The target was a DKNYY family protein from Capnocytophaga.

Target sequence: MKKIILALIALSCNSCINNYYYNENRGLRPKKPKFRLAKPLPYHLQPDDLIDTTCVYVYTSSQKTKMALRFFANGRFINSFGNADYNNLEANEIGYYRVENKNIVLMETFIRSSPAAGGEGIYYRSVGIIKNDTLYDVLGAQNLSDVHRVGDEILTFYHIYYTYTKQKADTLKGTPNW

Starting minibinder sequence: MELEADLRRVAKFIGHDRDPDRKVRHVLANQVSPDRFLMRVFFSDGTAESYLVFKSDVEELLAR

Here is the predicted structure of the unmutated complex.
Amino acid sequence: MKKIILALIALSCNSCINNYYYNENRGLRPKKPKFRLAKPLPYHLQPDDLIDTTCVYVYTSSQKTKMALRFFANGRFINSFGNADYNNLEANEIGYYRVENKNIVLMETFIRSSPAAGGEGIYYRSVGIIKNDTLYDVLGAQNLSDVHRVGDEILTFYHIYYTYTKQKADTLKGTPNW
Amino acid sequence: MELEADLRRVAKFIGHDRDPDRKVRHVLANQVSPDRFLMRVFFSDGTAESYLVFKSDVEELLAR
């Protein structure tokens, strides 16, 4: 009885105050976007930047599950995982990125906190480093300053990185609408 | 380790909270700060979602 009452209260609170919604394709979206990496203007990819917009960056876990990053020239990116199609932008997690020093990718993604913490949408920051055809997600880094102190020796791969390998895509479709 | 089992239990709660018929197939989780985990939950229906999970939330959920 008490657990049922608590569940009903949580459901009613959730519907009125959430800063997010799920669109028709089950993509999580902010009601009023507040991406810091979109301000004052979204980044525009530079010719010397090491991001390749004709490819997808793919991580495959030991359990054979896949995650993919797809970058757009206008400073947007998506994170695709599960069976979400990286050509169906409405089904994917969305974000903004900026590049520093050609190979340092600052990323900001809209995701949720756990339901026990209120379950609100949050703007999660992460940093990628591109070396050759590989993008290393630097675990725990959220700002450029976190990266500058480590240099080329931050590649402590076993415990703190997702390693994304660049993969050619035969067909890339869709235009960001965020 | 007990931490991995704890995080999978939290992922099961998250899946049941949103859709009680969805089952957790796989979890990718990393501690990203002293008090936070980034958790990617892969469900049996092929969908997946990312969550930022606070360490205090793990402890609270496991106390139930």

All structures and effects described here came from a structural model and, though plausible, have not been checked by experiment.

The first mutant combined p.Arg25Ala and p.Val53Arg and was predicted to bind more weakly than the starting design, which remained the template. Binder position 25 had no stable contact with either side chain, and Arg53, in the third strand, rested against target Ser114 just as valine had. Elsewhere, binder Asp57 lost its hydrogen bond to Ser114 and Arg18 left target Tyr22. These indirect losses may have outweighed new contacts with target Ser62 and Tyr162.

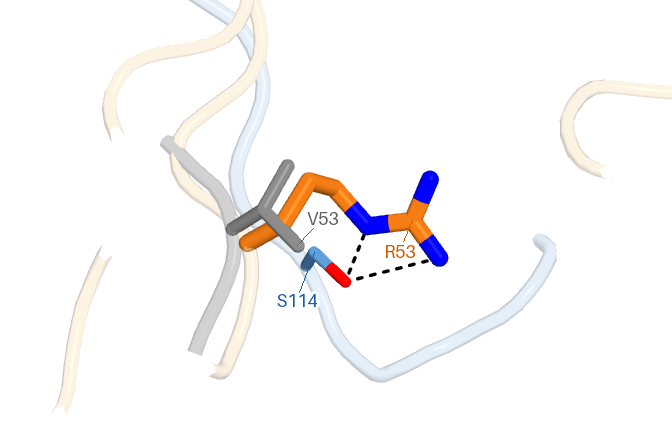
The p.Val53Arg substitution beside target Ser114, with the old side chain in gray, the new one in orange and target residues in blue. Throughout, dashed lines are the polar contacts of just the one model drawn; the description keeps to bonds found in a majority of the models.

With p.Leu38Gly and p.Gly46Lys, the binder became far less likely to bind, by the model. Leu38, in the second strand, had packed against target Tyr124, and glycine left nothing to fill that space. Lys46 kept the backbone hydrogen bond to target Asn83 and added packing against it. The loss of a hydrophobic side chain, together with glycine's poor support for a strand, seemed the likelier cause, although the substitutions were not separated.

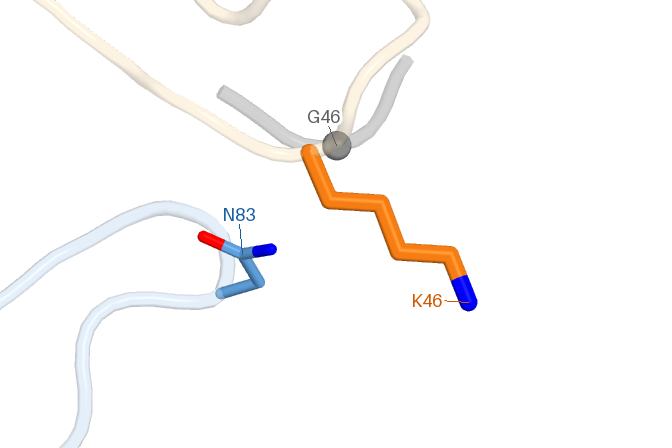
The p.Gly46Lys substitution next to target Asn83.

The pair p.Ile14Leu and p.Phe54Tyr left predicted binding about the same, so the template stayed. In the first helix, Leu14 touched target Ser114 where isoleucine had touched Pro115. Tyr54 preserved the packing on target Ala117 and made a hydrogen bond to Ser114 through its backbone. Both substitutions were conservative, and this target loop appeared to accommodate them.

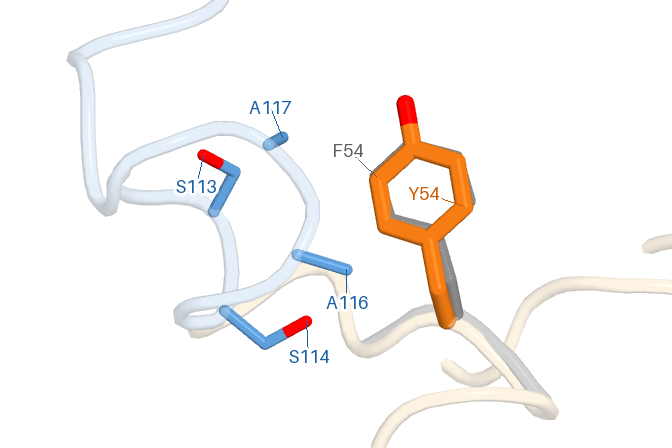
The p.Phe54Tyr substitution beside target Ser113, Ser114, Ala116 and Ala117.

Weaker binding was predicted for the mutant carrying p.Leu28Phe and p.Glu49Lys. Leu28, in the first strand, had lain against target Met67, and the larger ring also reached Tyr59 and Tyr162. Glu49 had only grazed the target, whereas Lys49 formed a hydrogen bond to the backbone of target Arg26. The added contacts did not explain the decline, though a lysine near an arginine may have carried an electrostatic cost.

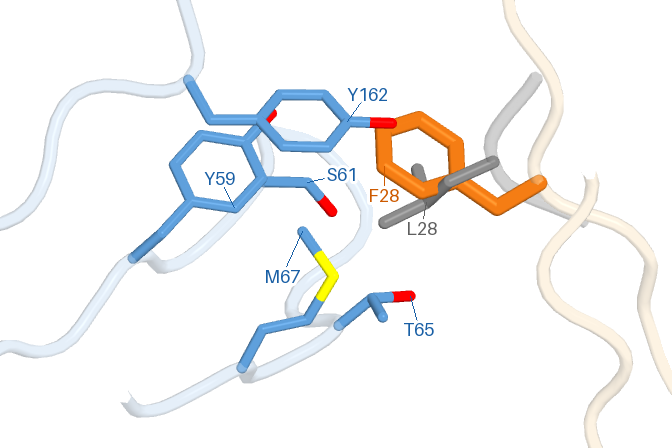
The p.Leu28Phe substitution among target Tyr59, Ser61, Thr65, Met67 and Tyr162.

Next came p.Arg8Lys and p.Asp19His, which made the design more likely to bind, by the model. Position 8 stayed clear of the target. Asp19, in a loop, had lacked a stable partner, but histidine set its ring against target Tyr22. Binder Arg18 moved from Tyr22 to target Pro115, packing on it and hydrogen bonding to its backbone, while binder Gln31 gained a hydrogen bond to target Tyr158. Histidine plausibly suited the aromatic Tyr22 and freed its neighbor for other contacts. This mutant became the template, and both substitutions were carried forward.

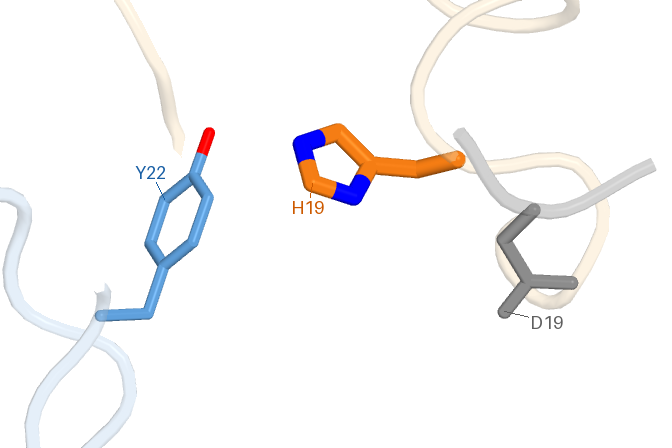
The p.Asp19His substitution beside target Tyr22.

Introducing p.Gln31Ile and p.Ser50His weakened predicted binding greatly. Isoleucine gave up the hydrogen bond and packing that Gln31 had made with target Tyr158. Ser50, in the third strand, had engaged target Glu93 through both its side chain and its backbone. Histidine kept a side-chain bond to Glu93, packing on Ile111 and backbone pairing with Arg112, but lost the backbone bond to Glu93. The ring may have been too bulky for this site. A salt bridge from binder Asp45 to target Arg26 also disappeared.

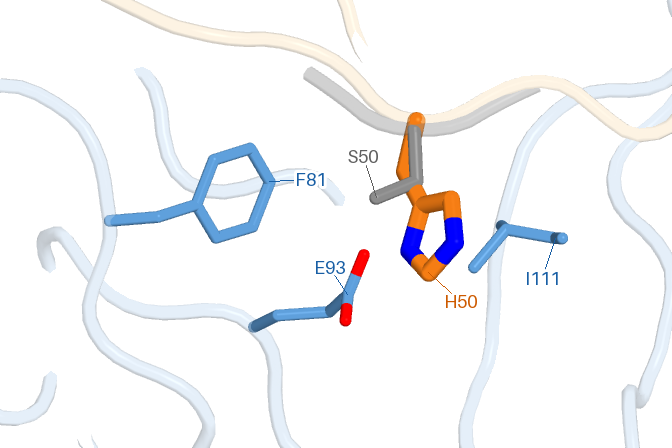
The p.Ser50His substitution near target Phe81, Glu93 and Ile111.

The mutant with p.Arg40Glu and p.Phe42Tyr was far less likely to bind, by the model, which could not place it on the target with confidence. In the template, these second-strand residues had both lain on target Met67, with Phe42 also covering Thr65, Phe81 and Gly82. A carboxylate and an extra hydroxyl could each be costly to bury on such a largely nonpolar patch. Without a reliable complex, however, the new contacts were unknown.

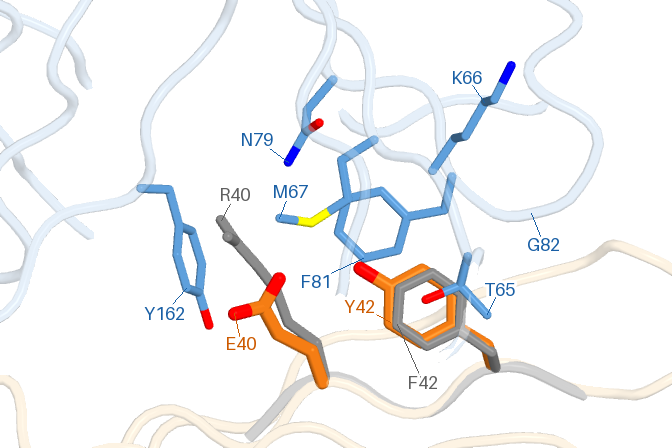
The p.Arg40Glu and p.Phe42Tyr substitutions, laid onto the template's pose, near target Thr65, Met67, Phe81 and Gly82.

Predicted binding hardly moved with p.His26Gln and p.Asn30Asp, both in the first strand, and neither was kept. His26 had packed on target Gln63 and Thr65, while glutamine stayed with Gln63 and added a hydrogen bond to it. Asp30 retained asparagine's hydrogen bond to target Tyr162 and its contact with Leu139. Either small polar side chain could accept a bond from a tyrosine hydroxyl, which probably explained the tolerance.

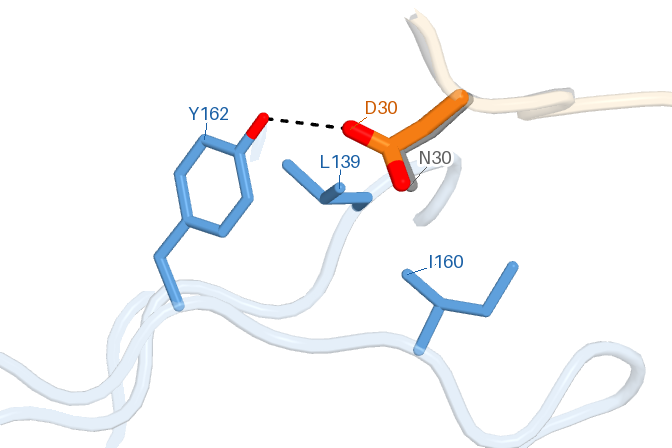
The p.Asn30Asp substitution beside target Leu139, Ile160 and Tyr162.

When p.Leu28Phe was paired with p.Glu49Asp, the design was predicted to bind more weakly. Asp49 preserved the hydrogen bond and packing that Glu49 made with target Tyr22 in this template. Phe28 again spread beyond target Met67, this time to Tyr59 and Ser61. Its presence in both declining mutants suggested that the ring fitted less well than leucine, but position 49 had also changed each time.

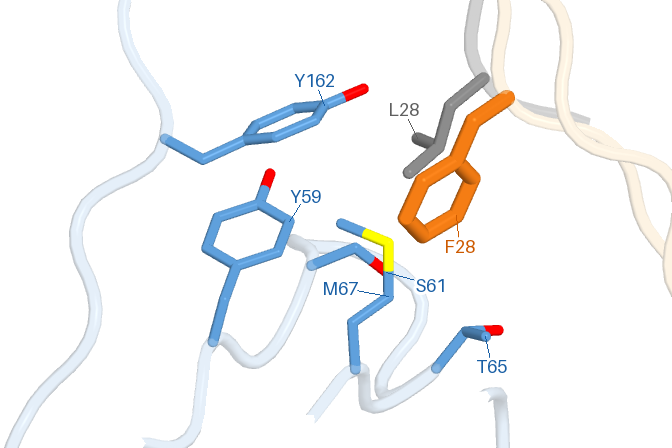
The p.Leu28Phe substitution, from the mutant with p.Glu49Asp, near target Tyr59, Ser61 and Met67.

Two methionines, p.Ile14Met and p.Asp57Met, lowered the modelled likelihood of binding. Met14 packed on target Pro115 as isoleucine had. Asp57, in the second helix, had hydrogen bonded to target Ser114 and touched Ala116, whereas Met57 only leaned on Pro115. Binder Leu52 also lost its backbone bond to Ser114, and Arg18 came away from Pro115. Removing a polar partner for the serine may have loosened the hold on this whole loop.

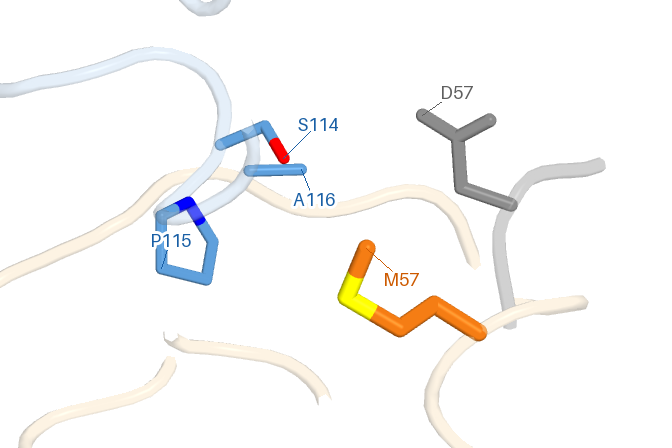
The p.Asp57Met substitution beside target Ser114, Pro115 and Ala116.

A mutant bearing p.Arg40Lys and p.Leu52Ile was about as likely to bind as the template, by the model, and did not replace it. Lysine kept the packing on target Met67 and also reached Tyr162, consistent with a site that suited a long, positively charged side chain. Ile52 maintained the backbone bonds to target Arg112 and Ser114 and the packing on Ile122 and Tyr124, adding Ile111. Either branched hydrophobic residue seemed adequate there.

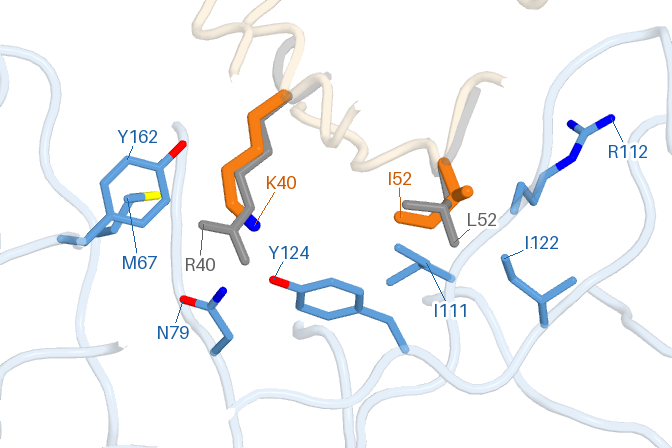
The p.Arg40Lys and p.Leu52Ile substitutions with target Met67, Ile111, Ile122, Tyr124 and Tyr162.

For p.Pro34Phe with p.Asp57Thr, the model predicted no real change in binding, and the template was retained. Pro34, in a loop, had rested on target Phe157, while phenylalanine merely brushed Tyr158, from which binder Gln31 withdrew. These contacts thus appeared dispensable. Thr57 lost the packing on the target loop but still hydrogen bonded to Ser114, something methionine had not done.

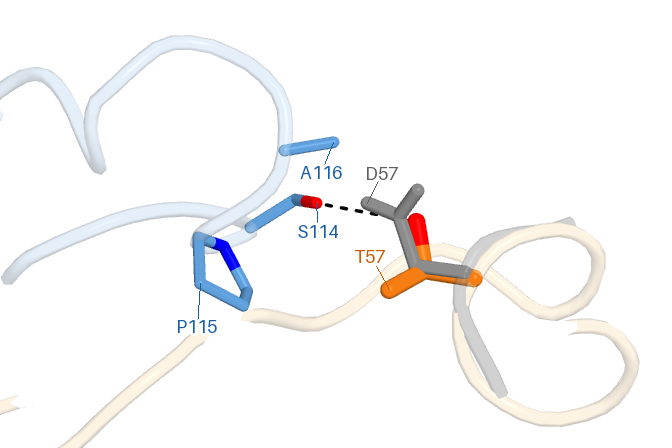
The p.Asp57Thr substitution beside target Ser114, Pro115 and Ala116.

The substitutions p.Asp45Asn and p.Asp57Glu gave much the same predicted affinity as the template and were set aside. Neutralizing loop residue Asp45 removed its salt bridge to target Arg26, although binder Glu49 formed one with target Arg112. The longer Glu57 kept the hydrogen bond to target Ser114 and also bonded to the backbone of Ala116. Aspartate, threonine and glutamate could all offer the serine an oxygen, which seemed to matter more than their length.

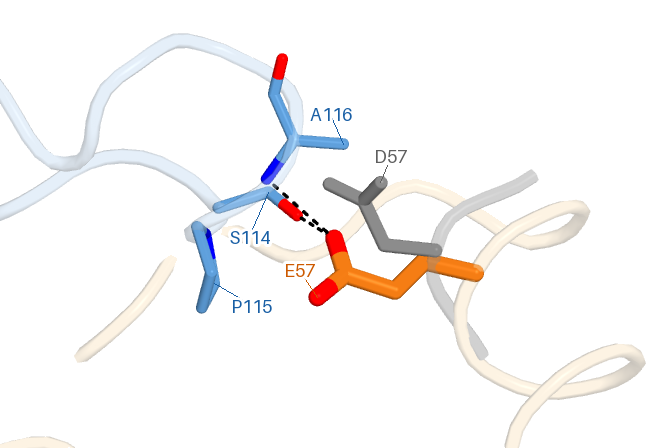
The p.Asp57Glu substitution beside target Ser114, Pro115 and Ala116.

Combining p.Arg25Glu with p.Phe54Leu made binding neither more nor less likely, by the model, so the template stood. Position 25 remained away from the target despite the charge reversal. Phe54 had only skimmed target Ser114 in this template, and leucine packed against it. Together with the earlier tyrosine, this suggested that position 54 accepted several large side chains and did not require a ring.

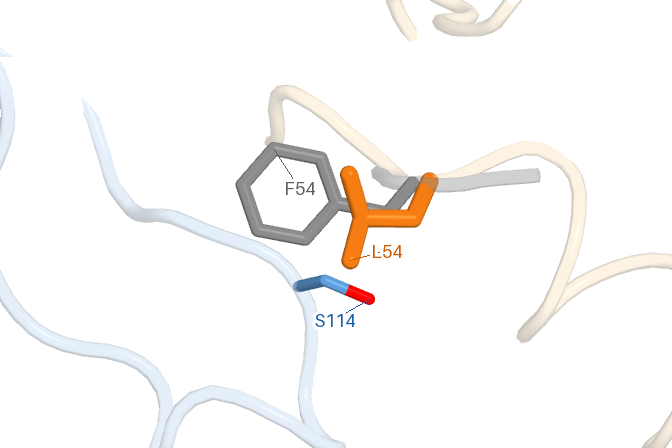
The p.Phe54Leu substitution next to target Ser114.

The mutant containing p.Gln31Phe and p.Pro34Glu was expected to bind more weakly. Phe31 lost the hydrogen bond to target Tyr158 and made only glancing contact with Leu139 and Ile160, while Glu34 gave up proline's packing on Phe157. Similar losses had been tolerated before, so they were an incomplete explanation. More telling, perhaps, binder Ser50 lost its backbone pairing with target Arg112.

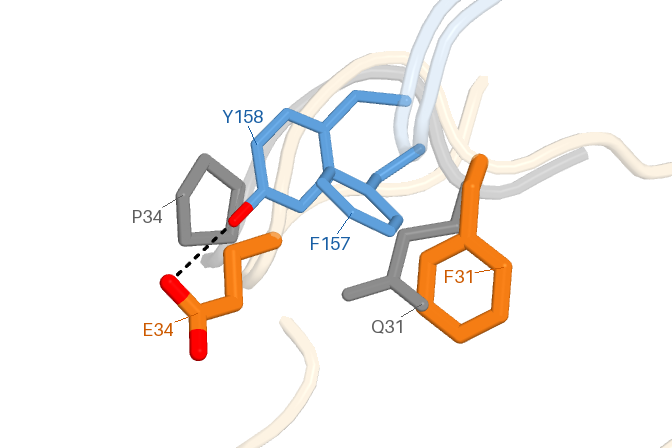
The p.Gln31Phe and p.Pro34Glu substitutions near target Phe157 and Tyr158.

With p.Arg18Tyr and p.Ser33Glu, the design was predicted to bind more tightly. Arg18, in the first helix, had placed its positive charge close to target Arg112. Tyrosine removed that repulsion, kept the packing on Arg112 and Pro115, and extended it to Gly119. It also hydrogen bonded to the backbone of target Ser113, in place of arginine's bond to Pro115, and neighboring His19 gained a hydrogen bond to target Tyr22. Position 33 scarcely met the target before or after, so the tyrosine was the more probable source of the gain. Both substitutions entered the new template.

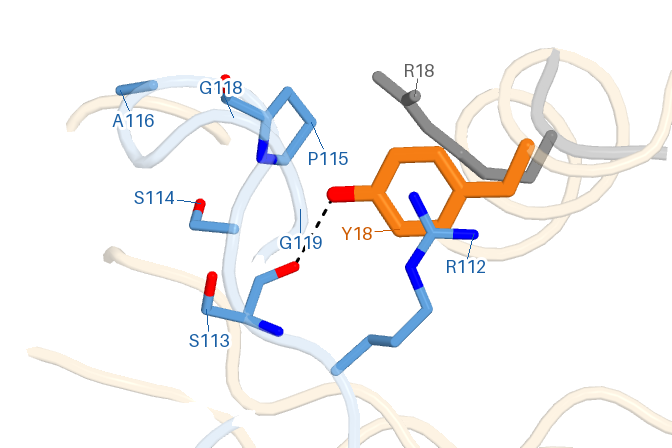
The p.Arg18Tyr substitution among target Arg112, Ser113, Pro115 and Gly119.

Adding p.Asn30Asp and p.Ala48Gly had no clear effect on predicted binding, and neither was carried forward. Asp30 again held the hydrogen bond to target Tyr162. Glycine lost most of the contact that Ala48, in the third strand, had made with target Phe81. New polar links, from binder Glu33 to target Gln142 and from binder Arg40 to target Asp137, may have offset that small loss.

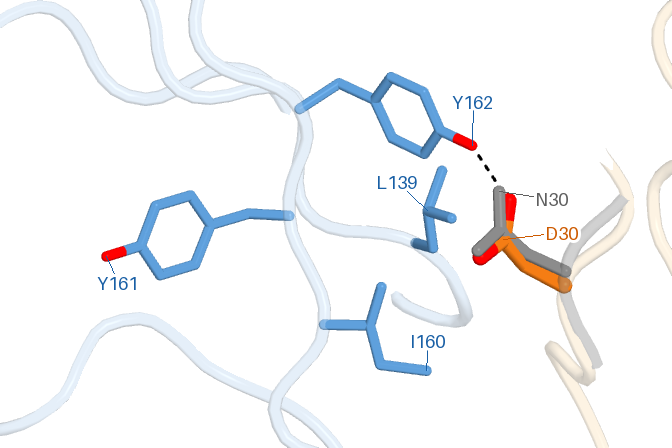
The p.Asn30Asp substitution near target Leu139, Ile160, Tyr161 and Tyr162.

Pairing p.Tyr18Glu with p.Asn30Asp made the design less likely to bind, by the model. Asp30 kept its bond to target Tyr162 and had been tolerated in other mutants, which pointed toward position 18. Glutamate formed a salt bridge with target Arg112 and still touched Pro115, but it lost the Gly119 packing and the bond to the Ser113 backbone. The hydrogen bonds from binder His19 to target Tyr22 and from binder Phe54 to target Ser114 went too. Opposite charge apparently could not replace the fit of the aromatic ring.

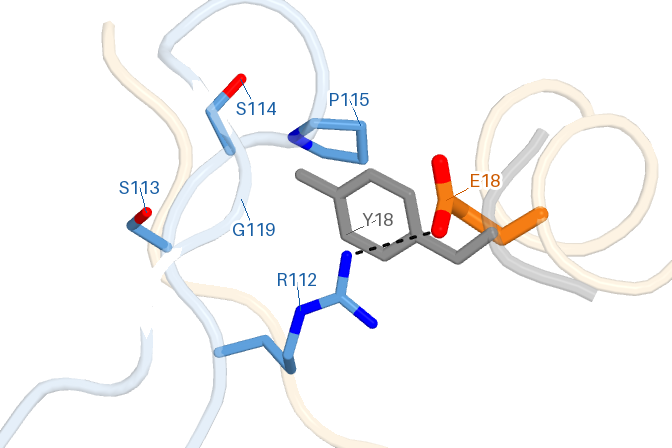
The p.Tyr18Glu substitution beside target Arg112, Ser113, Pro115 and Gly119.

The best design overall carried p.Arg8Lys, p.Arg18Tyr, p.Asp19His and p.Ser33Glu. By the model, it was far more likely to bind than the starting design, and its interface was predicted with confidence.

Final sequence: MELEADLKRVAKFIGHDYHPDRKVRHVLANQVEPDRFLMRVFFSDGTAESYLVFKSDVEELLAR

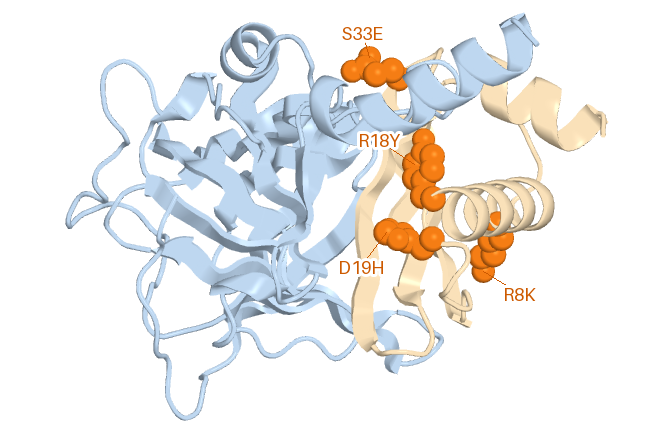
The final complex, with the target in pale blue, the binder in pale orange and the side chains that differ from the start as orange spheres.

Taken together, the predictions favored a binder whose third strand made backbone hydrogen bonds with the target, from Gly46 to target Asn83 and from Ser50 and Leu52 to target Arg112 and Ser114. Along that strand, they favored a small polar residue at 50 for target Glu93, and leucine or isoleucine at 52 for target Ile122 and Tyr124. On the neighboring strands, the preferred side chains were leucine at 38 against target Tyr124, leucine at 28 and arginine or lysine at 40 against target Met67, and phenylalanine at 42 over target Phe81. Asparagine or aspartate at 30 served target Tyr162.

Around this core, the predictions favored tyrosine at binder position 18 against target Arg112 and Pro115, histidine at 19 against target Tyr22, and a hydrogen-bonding side chain at 57 for target Ser114. Positions 14, 26 and 54 allowed some variation. The features to avoid, all inferred from paired substitutions, were a charge of either sign at 18, bulky rings at 28 or 50, glycine at 38, methionine at 57, and glutamate at 40 combined with tyrosine at 42. Hydrophobic replacements at 31 also appeared only in mutants predicted to bind more weakly.